Editing a nanobody against a DUF4258 protein

The target was a DUF4258 domain-containing protein from the TACK group.

Target sequence: MGIKEIDFTAHAKEKLKRLMGLGVTKEKVLEIIRNPEKIVYGRYGRRIAQGLLTGELVLRIVYEENEKILVITVYPCRRERYK

Starting nanobody, numbered sequentially along the chain: EVQLVESGGGLVQPGGSLRLSCAASGRTSSLELMAWFRQAPGQEREFVAGISLRSGSTLYADSVRGRFTNSRDNSKNTLYLQMNSLRAEDTAVYYCAAVDVAVDDLLYDENFYDYWGQGTLVTVSS

Modelled complex:
């Protein structure tokens, strides 16, 4: 299966380092972008993909999608607050 | 790294006013959004007011709209929250938050912010 080229901002890379203990990896980010539970469309063409991280947490991925996917940031949140 | 220090909290009577300050230091030139959140005892933290540092656009929680005003002083890297017509319901610890990513759609979302102060207590009581 082919995927668009994906890149991460410096900010997003730092977030991945900080969140490694919660299972937030580049692979998890790709998994969620590929098959999100939900996509929210933001201002200026930004999108937010949301997917399960654990039973209680979801990961929200803020990205821009053109010819490439650029991940702007990621953050975990309680699943019940973002249904 | 960014450090945020709140000040200006205290005891005030209903109907009174307070002005909170949040002084930012460190790598502040990269900051894009700043906001105030508050947490009353036994409650979840809630959004109060936020500002985009680039555009100056502001967003207020409905419960404070018309009573609270966000403003900033770029020369001092300081965010202010002017709180007027205070009510007992405004009693809470007030937190300053900041992030270096310009996604204005998420101004209200506490989980989006990376940098947090320790908070300053506001008590509105007769």
């Amino acid at each position: 299966m082919g995927i668009k080229e994906i890149d991460f901002t410096a900010h997003a890379k730092e977030k991945l380092k900080r969140l490694m203990g919660l299972g937030v990896t580049k692979e998890k980010v790709l998994e969620i972008i590929r098959n999100p539970e939900k996509i929210v469309y933001g201002r200026y063409g930004r999108r937010i993909a949301q997917g399960l991280l654990t039973g209680e947490l979801v990961l929200r991925i803020v990205y821009e999608e053109n010819e490439k996917i650029l991940v702007i940031t990621v953050y975990p949140c309680r699943r019940e607050r973002y249904k | 790294e960014v450090q945020l220090v709140e000040s200006g909290g205290g005891l005030v009577q209903p109907g009174g006013s307070l002005r909170l300050s949040c002084a930012a230091s460190g790598r502040t030139s990269s900051l894009e959004l700043m906001a105030w959140f508050r947490q009353a005892p036994g409650q979840e933290r809630e959004f109060v007011a936020g500002i985009s540092l680039r555009s100056g656009s502001t967003l207020y929680a409905d419960s404070v709209r018309g009573r609270f005003t966000n403003s900033r002083d770029n020369s001092k890297n300081t965010l202010y929250l002017q709180m007027n017509s205070l009510r007992a319901e405004d009693t809470a610890v007030y937190y300053c938050a900041a992030v270096d990513v310009a996604v204005d759609d998420l101004l209200y979302d506490e989980n989006f912010y990376d940098y947090w102060g320790q908070g300053t207590l506001v008590t509105v009581s007769s």

All structures and binding changes described here were computed predictions, not measurements.

The first mutant put tyrosine in place of the binder's Asp100, glutamine in place of Ala102, tryptophan in place of Phe112 and glutamate in place of Asp114, all in CDR3. So edited, the binder was predicted to bind less strongly than its parent, the best design so far. The original residues had hydrogen-bonded to target His11 and Arg46, rested against Thr73 and Tyr75, and formed a salt bridge with Lys15. The mutant had no reliable pose, no single edit could be blamed, and the parent was kept.

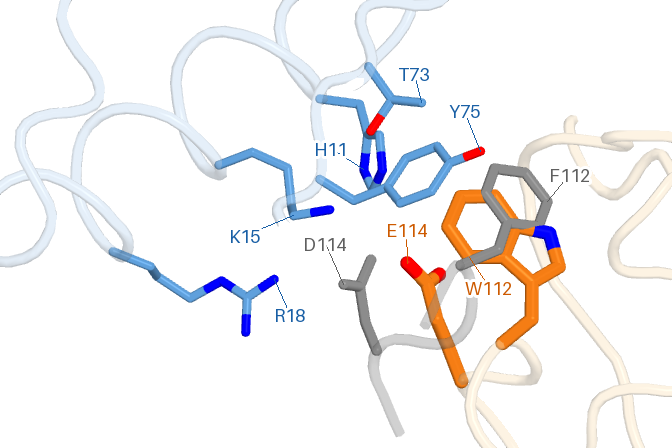
Glutamate in place of Asp114 and tryptophan in place of Phe112, old side chains gray and new ones orange, with target His11, Lys15, Arg18, Thr73 and Tyr75 in blue. Each close-up shows one of several predicted models, with close polar atoms joined by dashes; the text goes by what most predictions agree on, which may be fewer bonds.

When the binder carried only leucine in place of Asp100, its predicted affinity fell. The aspartate had hydrogen-bonded to His11 on a target helix, which a leucine side chain cannot do. A greasy group may have suited this polar spot poorly, though the mutant's pose was uncertain.

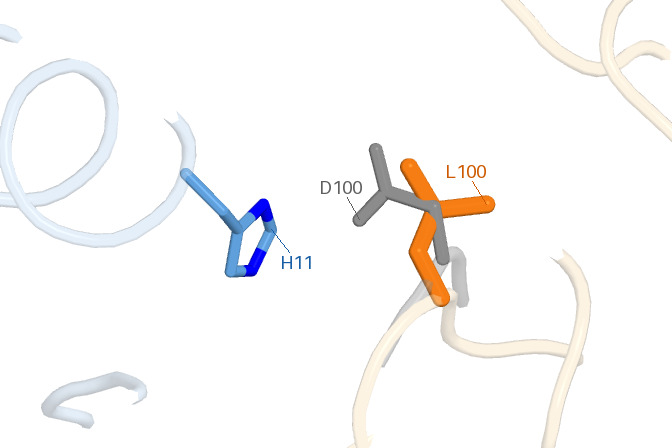
Leucine in place of Asp100, beside target His11.

The next mutant had glycine in place of the binder's Asp114, and its modelled binding was far weaker than the parent's. Asp114 had lain against target Lys15 and paired with its positive charge. No dependable pose emerged, but glycine has no side chain, so losing both charge and packing was the likely cause.

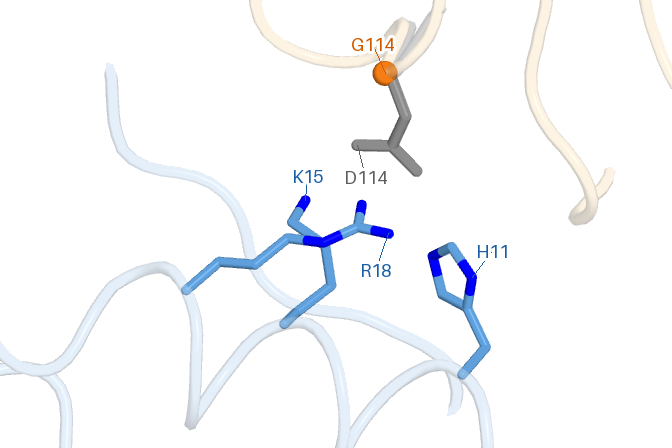
Glycine in place of Asp114, laid onto the parent's pose, with target His11, Lys15 and Arg18.

Relative to the parent, a binder with threonine in place of Asp100 was predicted to bind about the same. The hydrogen bond to target His11 gave way to a glancing touch, and binder Asp105 no longer packed against target Gly42. Together with the leucine result, this suggested that position 100 could do without its charge if it stayed small and polar. The parent stood.

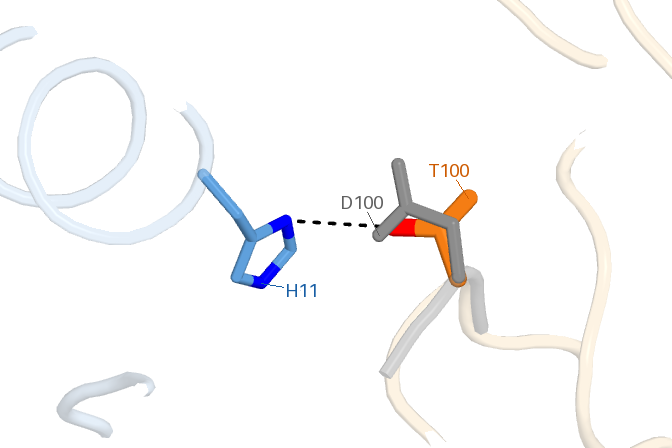
Threonine in place of Asp100, beside target His11.

Next came tyrosine in place of the binder's Ala102, which raised the predicted affinity. Alanine had hydrogen-bonded through its backbone to target Arg46, whereas the tyrosine held no lasting contact. The gains lay nearby: binder Asp104 formed salt bridges with target Arg43 and Arg46, and binder Asp100 settled against His11, although binder Asp105 lost its packing with Gly42 and Arg43. The ring may have acted indirectly, turning an acidic part of the loop toward the arginines. This mutant became the parent.

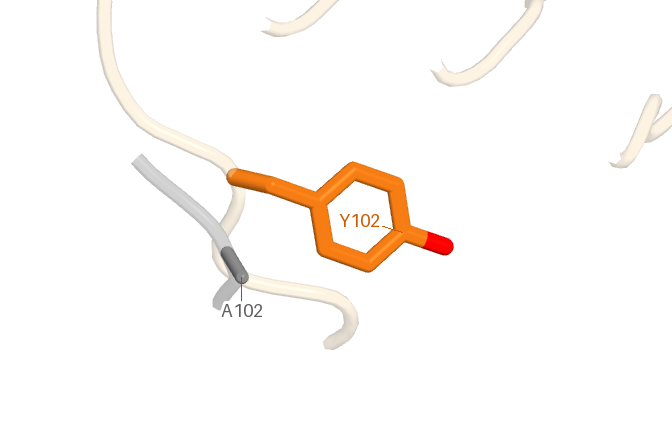
Tyrosine in place of Ala102, with no target residue near enough to be drawn.

In this binder, tyrosine in place of Asn111 in CDR3 boosted modelled binding. Asparagine had rested on target Tyr75 and Cys77. Tyrosine kept those contacts, reached Arg78, Arg81 and Tyr82, and hydrogen-bonded to Arg78. A broad ring with a polar tip plausibly suited this mixture of aromatic and charged side chains. The edit was carried forward alongside Tyr102.

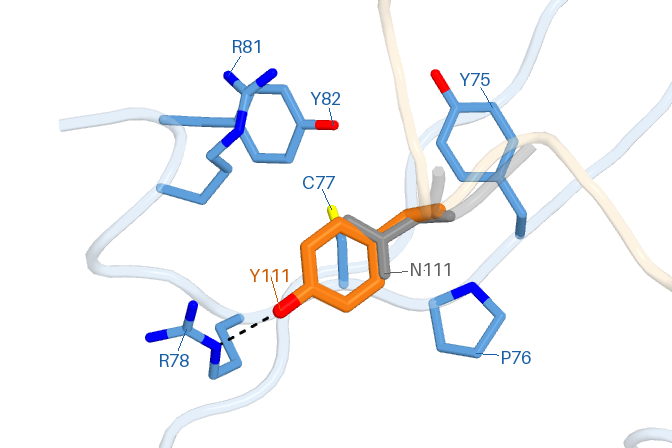
Tyrosine in place of Asn111, among target Tyr75, Cys77, Arg78, Arg81 and Tyr82.

Edited to carry leucine in place of Tyr108 in CDR3, the binder was expected to bind far less strongly. Tyrosine had only grazed target Arg81. Leucine packed against it, while binder Tyr111 lost its packing with target Arg78. So modest an exchange did not readily explain so large a drop.

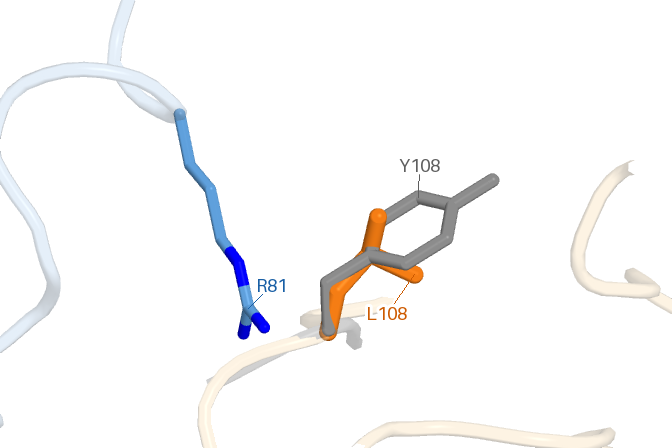
Leucine in place of Tyr108, near target Arg81, with the parent laid onto the mutant's pose.

When the binder's CDR3 carried serine in place of Val101, tyrosine in place of Asp104, histidine in place of Asp105 and valine in place of Asp109, its computed affinity fell sharply. Val101 had leaned on target His11, Asp104 and Asp105 had formed salt bridges with target Arg46, and Asp109 had packed against and hydrogen-bonded to target Tyr75 and Tyr82. Removing acids from a loop facing a basic surface was probably costly, but the mutant could not be placed reliably and the effects could not be separated.

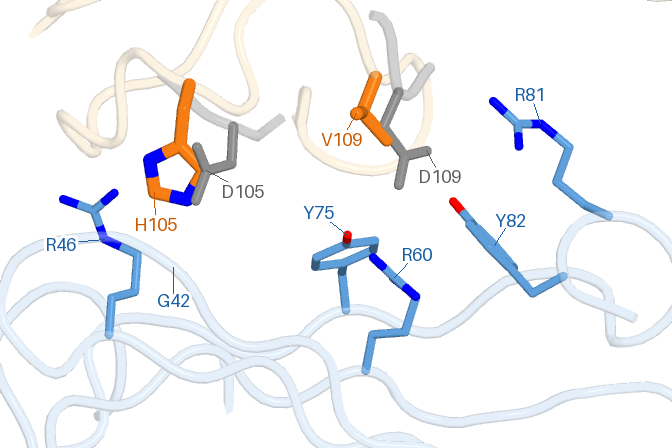
Valine in place of Asp109 and histidine in place of Asp105, laid onto the parent's pose, with target Arg46, Tyr75, Arg81 and Tyr82.

Glycine in place of Asp114 was then assessed in the current parent, and predicted binding was far weaker. Here the binder's aspartate had formed salt bridges with both Lys15 and Arg18, about a turn apart on the target helix. Glycine could answer neither charge, and the mutant's position was left uncertain.

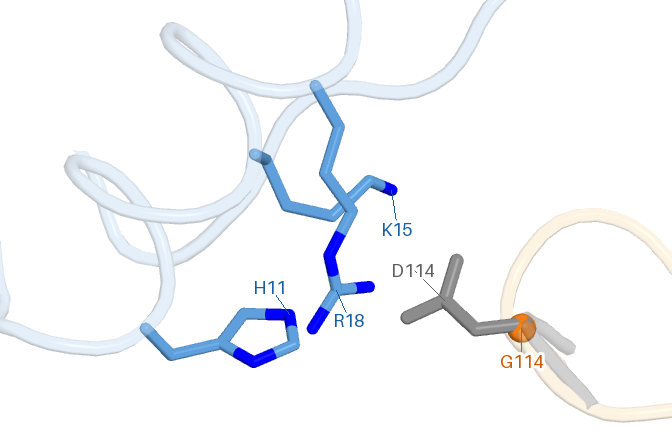
Glycine in place of Asp114, superposed on the parent's pose, facing target His11, Lys15 and Arg18.

Compared with the parent, a binder with arginine in place of Leu106 in CDR3 was predicted to bind far worse. Leucine had nestled against Ile48 and Tyr75 on the target's strands. Arginine would bring a positive charge to a hydrophobic patch with target arginines nearby, a likely mismatch, though there was no trustworthy pose to confirm it.

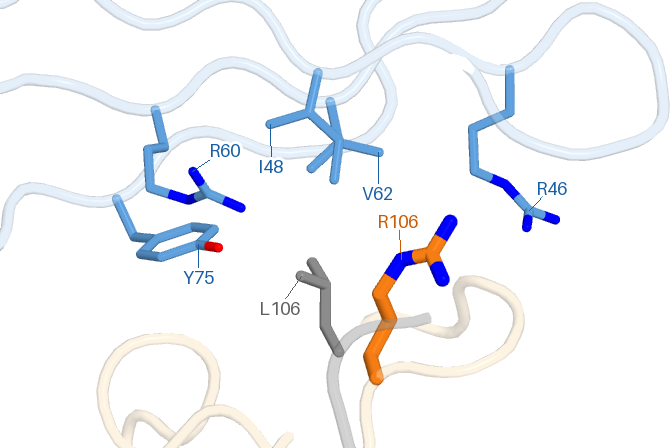
Arginine in place of Leu106, laid onto the parent's pose, with target Arg46, Ile48, Arg60, Val62 and Tyr75.

Another mutant combined phenylalanine in place of Val103, valine in place of Leu106, threonine in place of Asp109 and valine in place of Tyr115, all in CDR3. Its modelled affinity was greatly lowered. In the parent, Val103 had covered target Arg46 and Val62, Leu106 had met Ile48 and Tyr75, Asp109 had hydrogen-bonded to Tyr75 and Tyr82, and Tyr115 had done so to Arg18. Shape and polarity changed together, and without a settled pose the cause remained open.

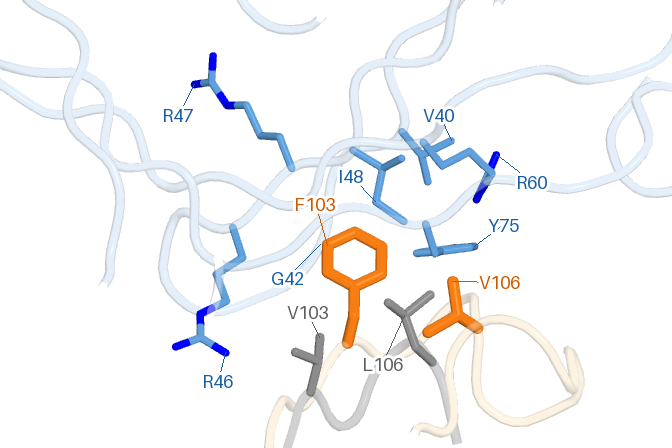
Phenylalanine in place of Val103 and valine in place of Leu106, near target Gly42, Arg46, Ile48 and Tyr75.

Edited to carry glutamine in place of Leu33, isoleucine in place of Leu107, leucine in place of Tyr108 and asparagine in place of Tyr111, the binder was predicted to bind more strongly. Its pose shifted. Position 33, in CDR1, had no persistent target contact before or after. In CDR3, Ile107 gained packing against target Tyr75, and Leu108 rested on Arg81, which tyrosine had only brushed. The restored Asn111 left the patch around target Cys77 and Arg78, packed against Pro76, hydrogen-bonded to that proline's backbone, and used its own backbone to bond with Lys15.

Elsewhere, binder Val101 reached target Ile72, and binder Tyr102 gained packing with Tyr44 and a backbone hydrogen bond to Arg46. In exchange, binder Val103 and Asp104 lost their packing and salt bridge, respectively, with Arg46, and Leu106 came off target Ile48. Leu108 alone had hurt, and Asn111 had earlier been bettered by tyrosine, so their value seemed to depend on their neighbours and the pose. No edit could be credited separately, and all four passed into the new parent.

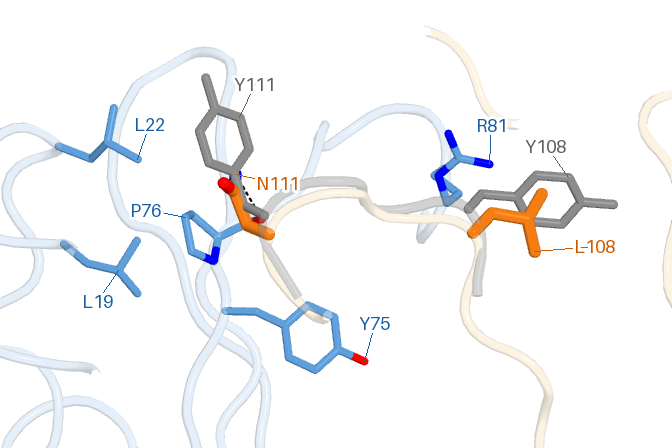
Asparagine in place of Tyr111 and leucine in place of Tyr108, with the earlier binder laid onto the new pose, near target Leu19, Leu22, Tyr75, Pro76 and Arg81.

When this binder carried phenylalanine in place of Asp109, its expected affinity fell steeply. The ring still lay against target Tyr75, Cys77, Arg81 and Tyr82, but the salt bridge to Arg81 and the hydrogen bond to Tyr82 were gone. Since the packing partners were unchanged, the carboxylate's polar interactions appeared to be what mattered.

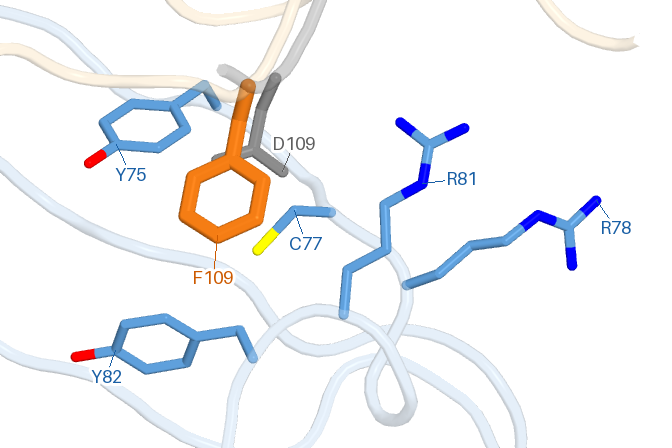
Phenylalanine in place of Asp109, among target Tyr75, Cys77, Arg81 and Tyr82.

For the mutant with glycine in place of the binder's Tyr102, computed binding was far weaker than the parent's. Packing with Tyr44, in a target loop, vanished, and the backbone hydrogen bond to Arg46 dwindled to a faint contact. Besides removing the ring, glycine may have left this stretch of CDR3 too flexible.

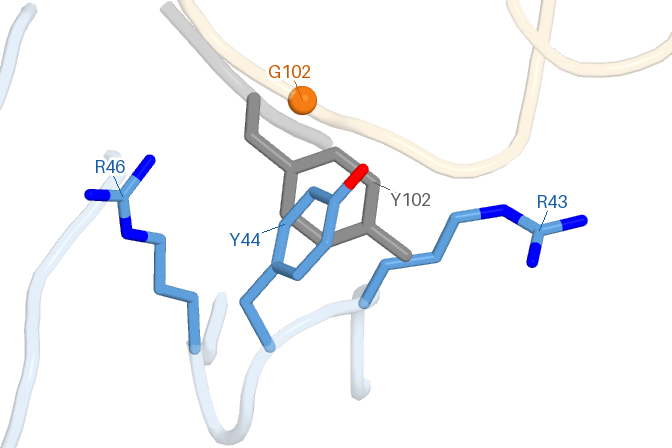
Glycine in place of Tyr102, near target Arg43, Tyr44 and Arg46.

Relative to the parent, a binder with threonine in place of Asp114 was predicted to bind worse. Aspartate had packed against target His11 and Lys15, hydrogen-bonded to His11, and formed salt bridges with Lys15 and Arg18. Threonine merely skimmed His11, although binder Tyr102 gained packing with target Arg46. A small, neutral polar group had sufficed at position 100, but this site apparently needed the charge.

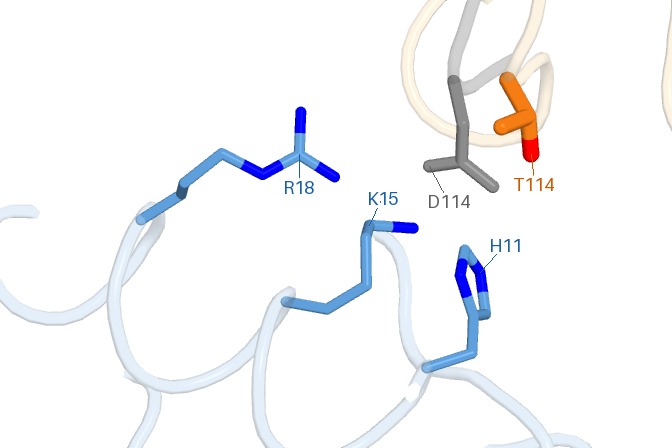
Threonine in place of Asp114, beside target His11, Lys15 and Arg18.

Then came phenylalanine in place of the binder's Tyr102, tyrosine in place of Asp109, methionine in place of Phe112 and lysine in place of Asp114. Predicted affinity was much lowered. The edits altered the rings lying against target Tyr44 and Tyr75 and removed the acids paired with Arg81, Lys15 and Arg18. Lysine may also have been repelled by the basic helix, but no firm pose was found and no edit was isolated.

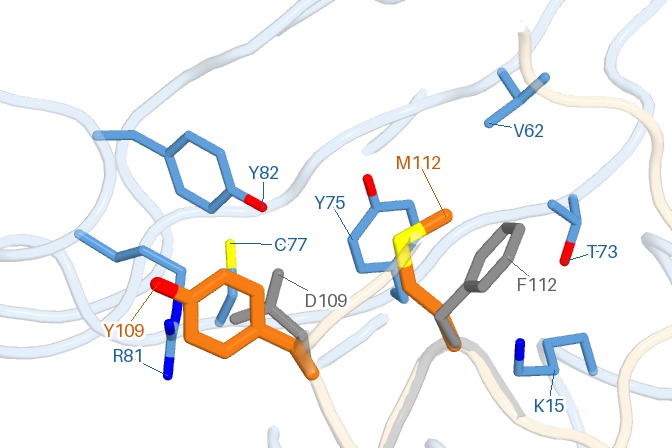
Tyrosine in place of Asp109 and methionine in place of Phe112, laid onto the parent's pose, with target Lys15, Thr73, Tyr75, Arg81 and Tyr82.

In the same parent, phenylalanine in place of each of Val101, Tyr102, Asp104 and Asp109 greatly reduced modelled binding. Val101 had fitted against target His11, Ile72 and Thr73, Tyr102 against Tyr44, and Asp104 against Gly42 and Arg43, with a hydrogen bond to the latter's backbone. The new contacts could not be read with confidence. Phe109 alone had been very costly, so losing the bonds to target Arg81 and Tyr82 may have been enough.

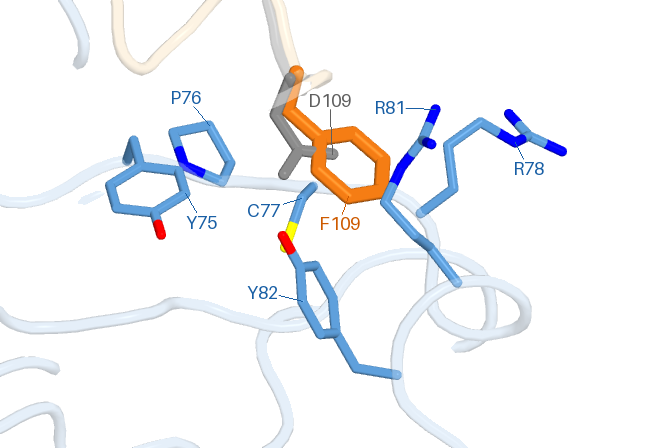
Phenylalanine in place of Asp109, laid onto the parent's pose, with target Tyr75, Cys77, Arg81 and Tyr82.

Edited to carry glycine in place of Asp114, this parent was expected to bind far less strongly. The side chain that had engaged target His11, Lys15 and Arg18 was gone, and the mutant had no clear placement. The drop exceeded that with threonine, perhaps because glycine loosened the backbone as well as removing the charge.

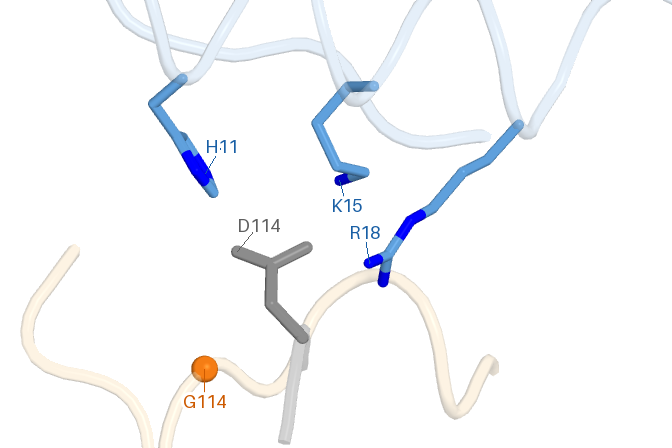
Glycine in place of Asp114, with target His11, Lys15 and Arg18.

The best design overall carried Gln33, Tyr102, Ile107 and Leu108, with position 111 back at its original asparagine. It was predicted to bind far better than the starting nanobody, and its interface was modelled with confidence.

Final sequence: EVQLVESGGGLVQPGGSLRLSCAASGRTSSLEQMAWFRQAPGQEREFVAGISLRSGSTLYADSVRGRFTNSRDNSKNTLYLQMNSLRAEDTAVYYCAAVDVYVDDLILDENFYDYWGQGTLVTVSS

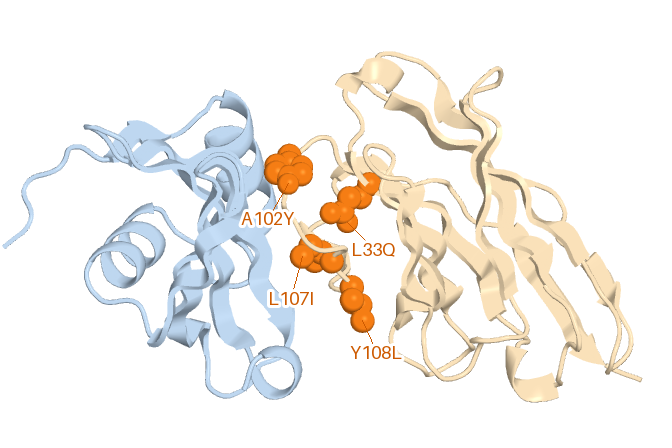
The whole final complex, with the target pale blue, the binder pale orange, and the side chains that differ from the start as orange spheres.

Against this target, the predictions favored a CDR3 that set acids opposite basic helices and nonpolar side chains against the strands. The best-supported binder positions were Asp114, facing target His11, Lys15 and Arg18; Asp109, facing Arg81 and Tyr82; and Tyr102, whose ring met Tyr44. Around them, binder Val101 and Val103 covered target Ile72 and Val62, Ile107 and Phe112 shared Tyr75, and the polar Asp104 and Asn111 bonded to the target's backbone, though these roles rested mainly on modelled contacts. Leu108 was favored only alongside its accompanying edits. The predictions disfavored removing the charge at 109 or 114, glycine at 102 or 114, arginine at 106, and leucine at 100, where a small polar side chain sufficed.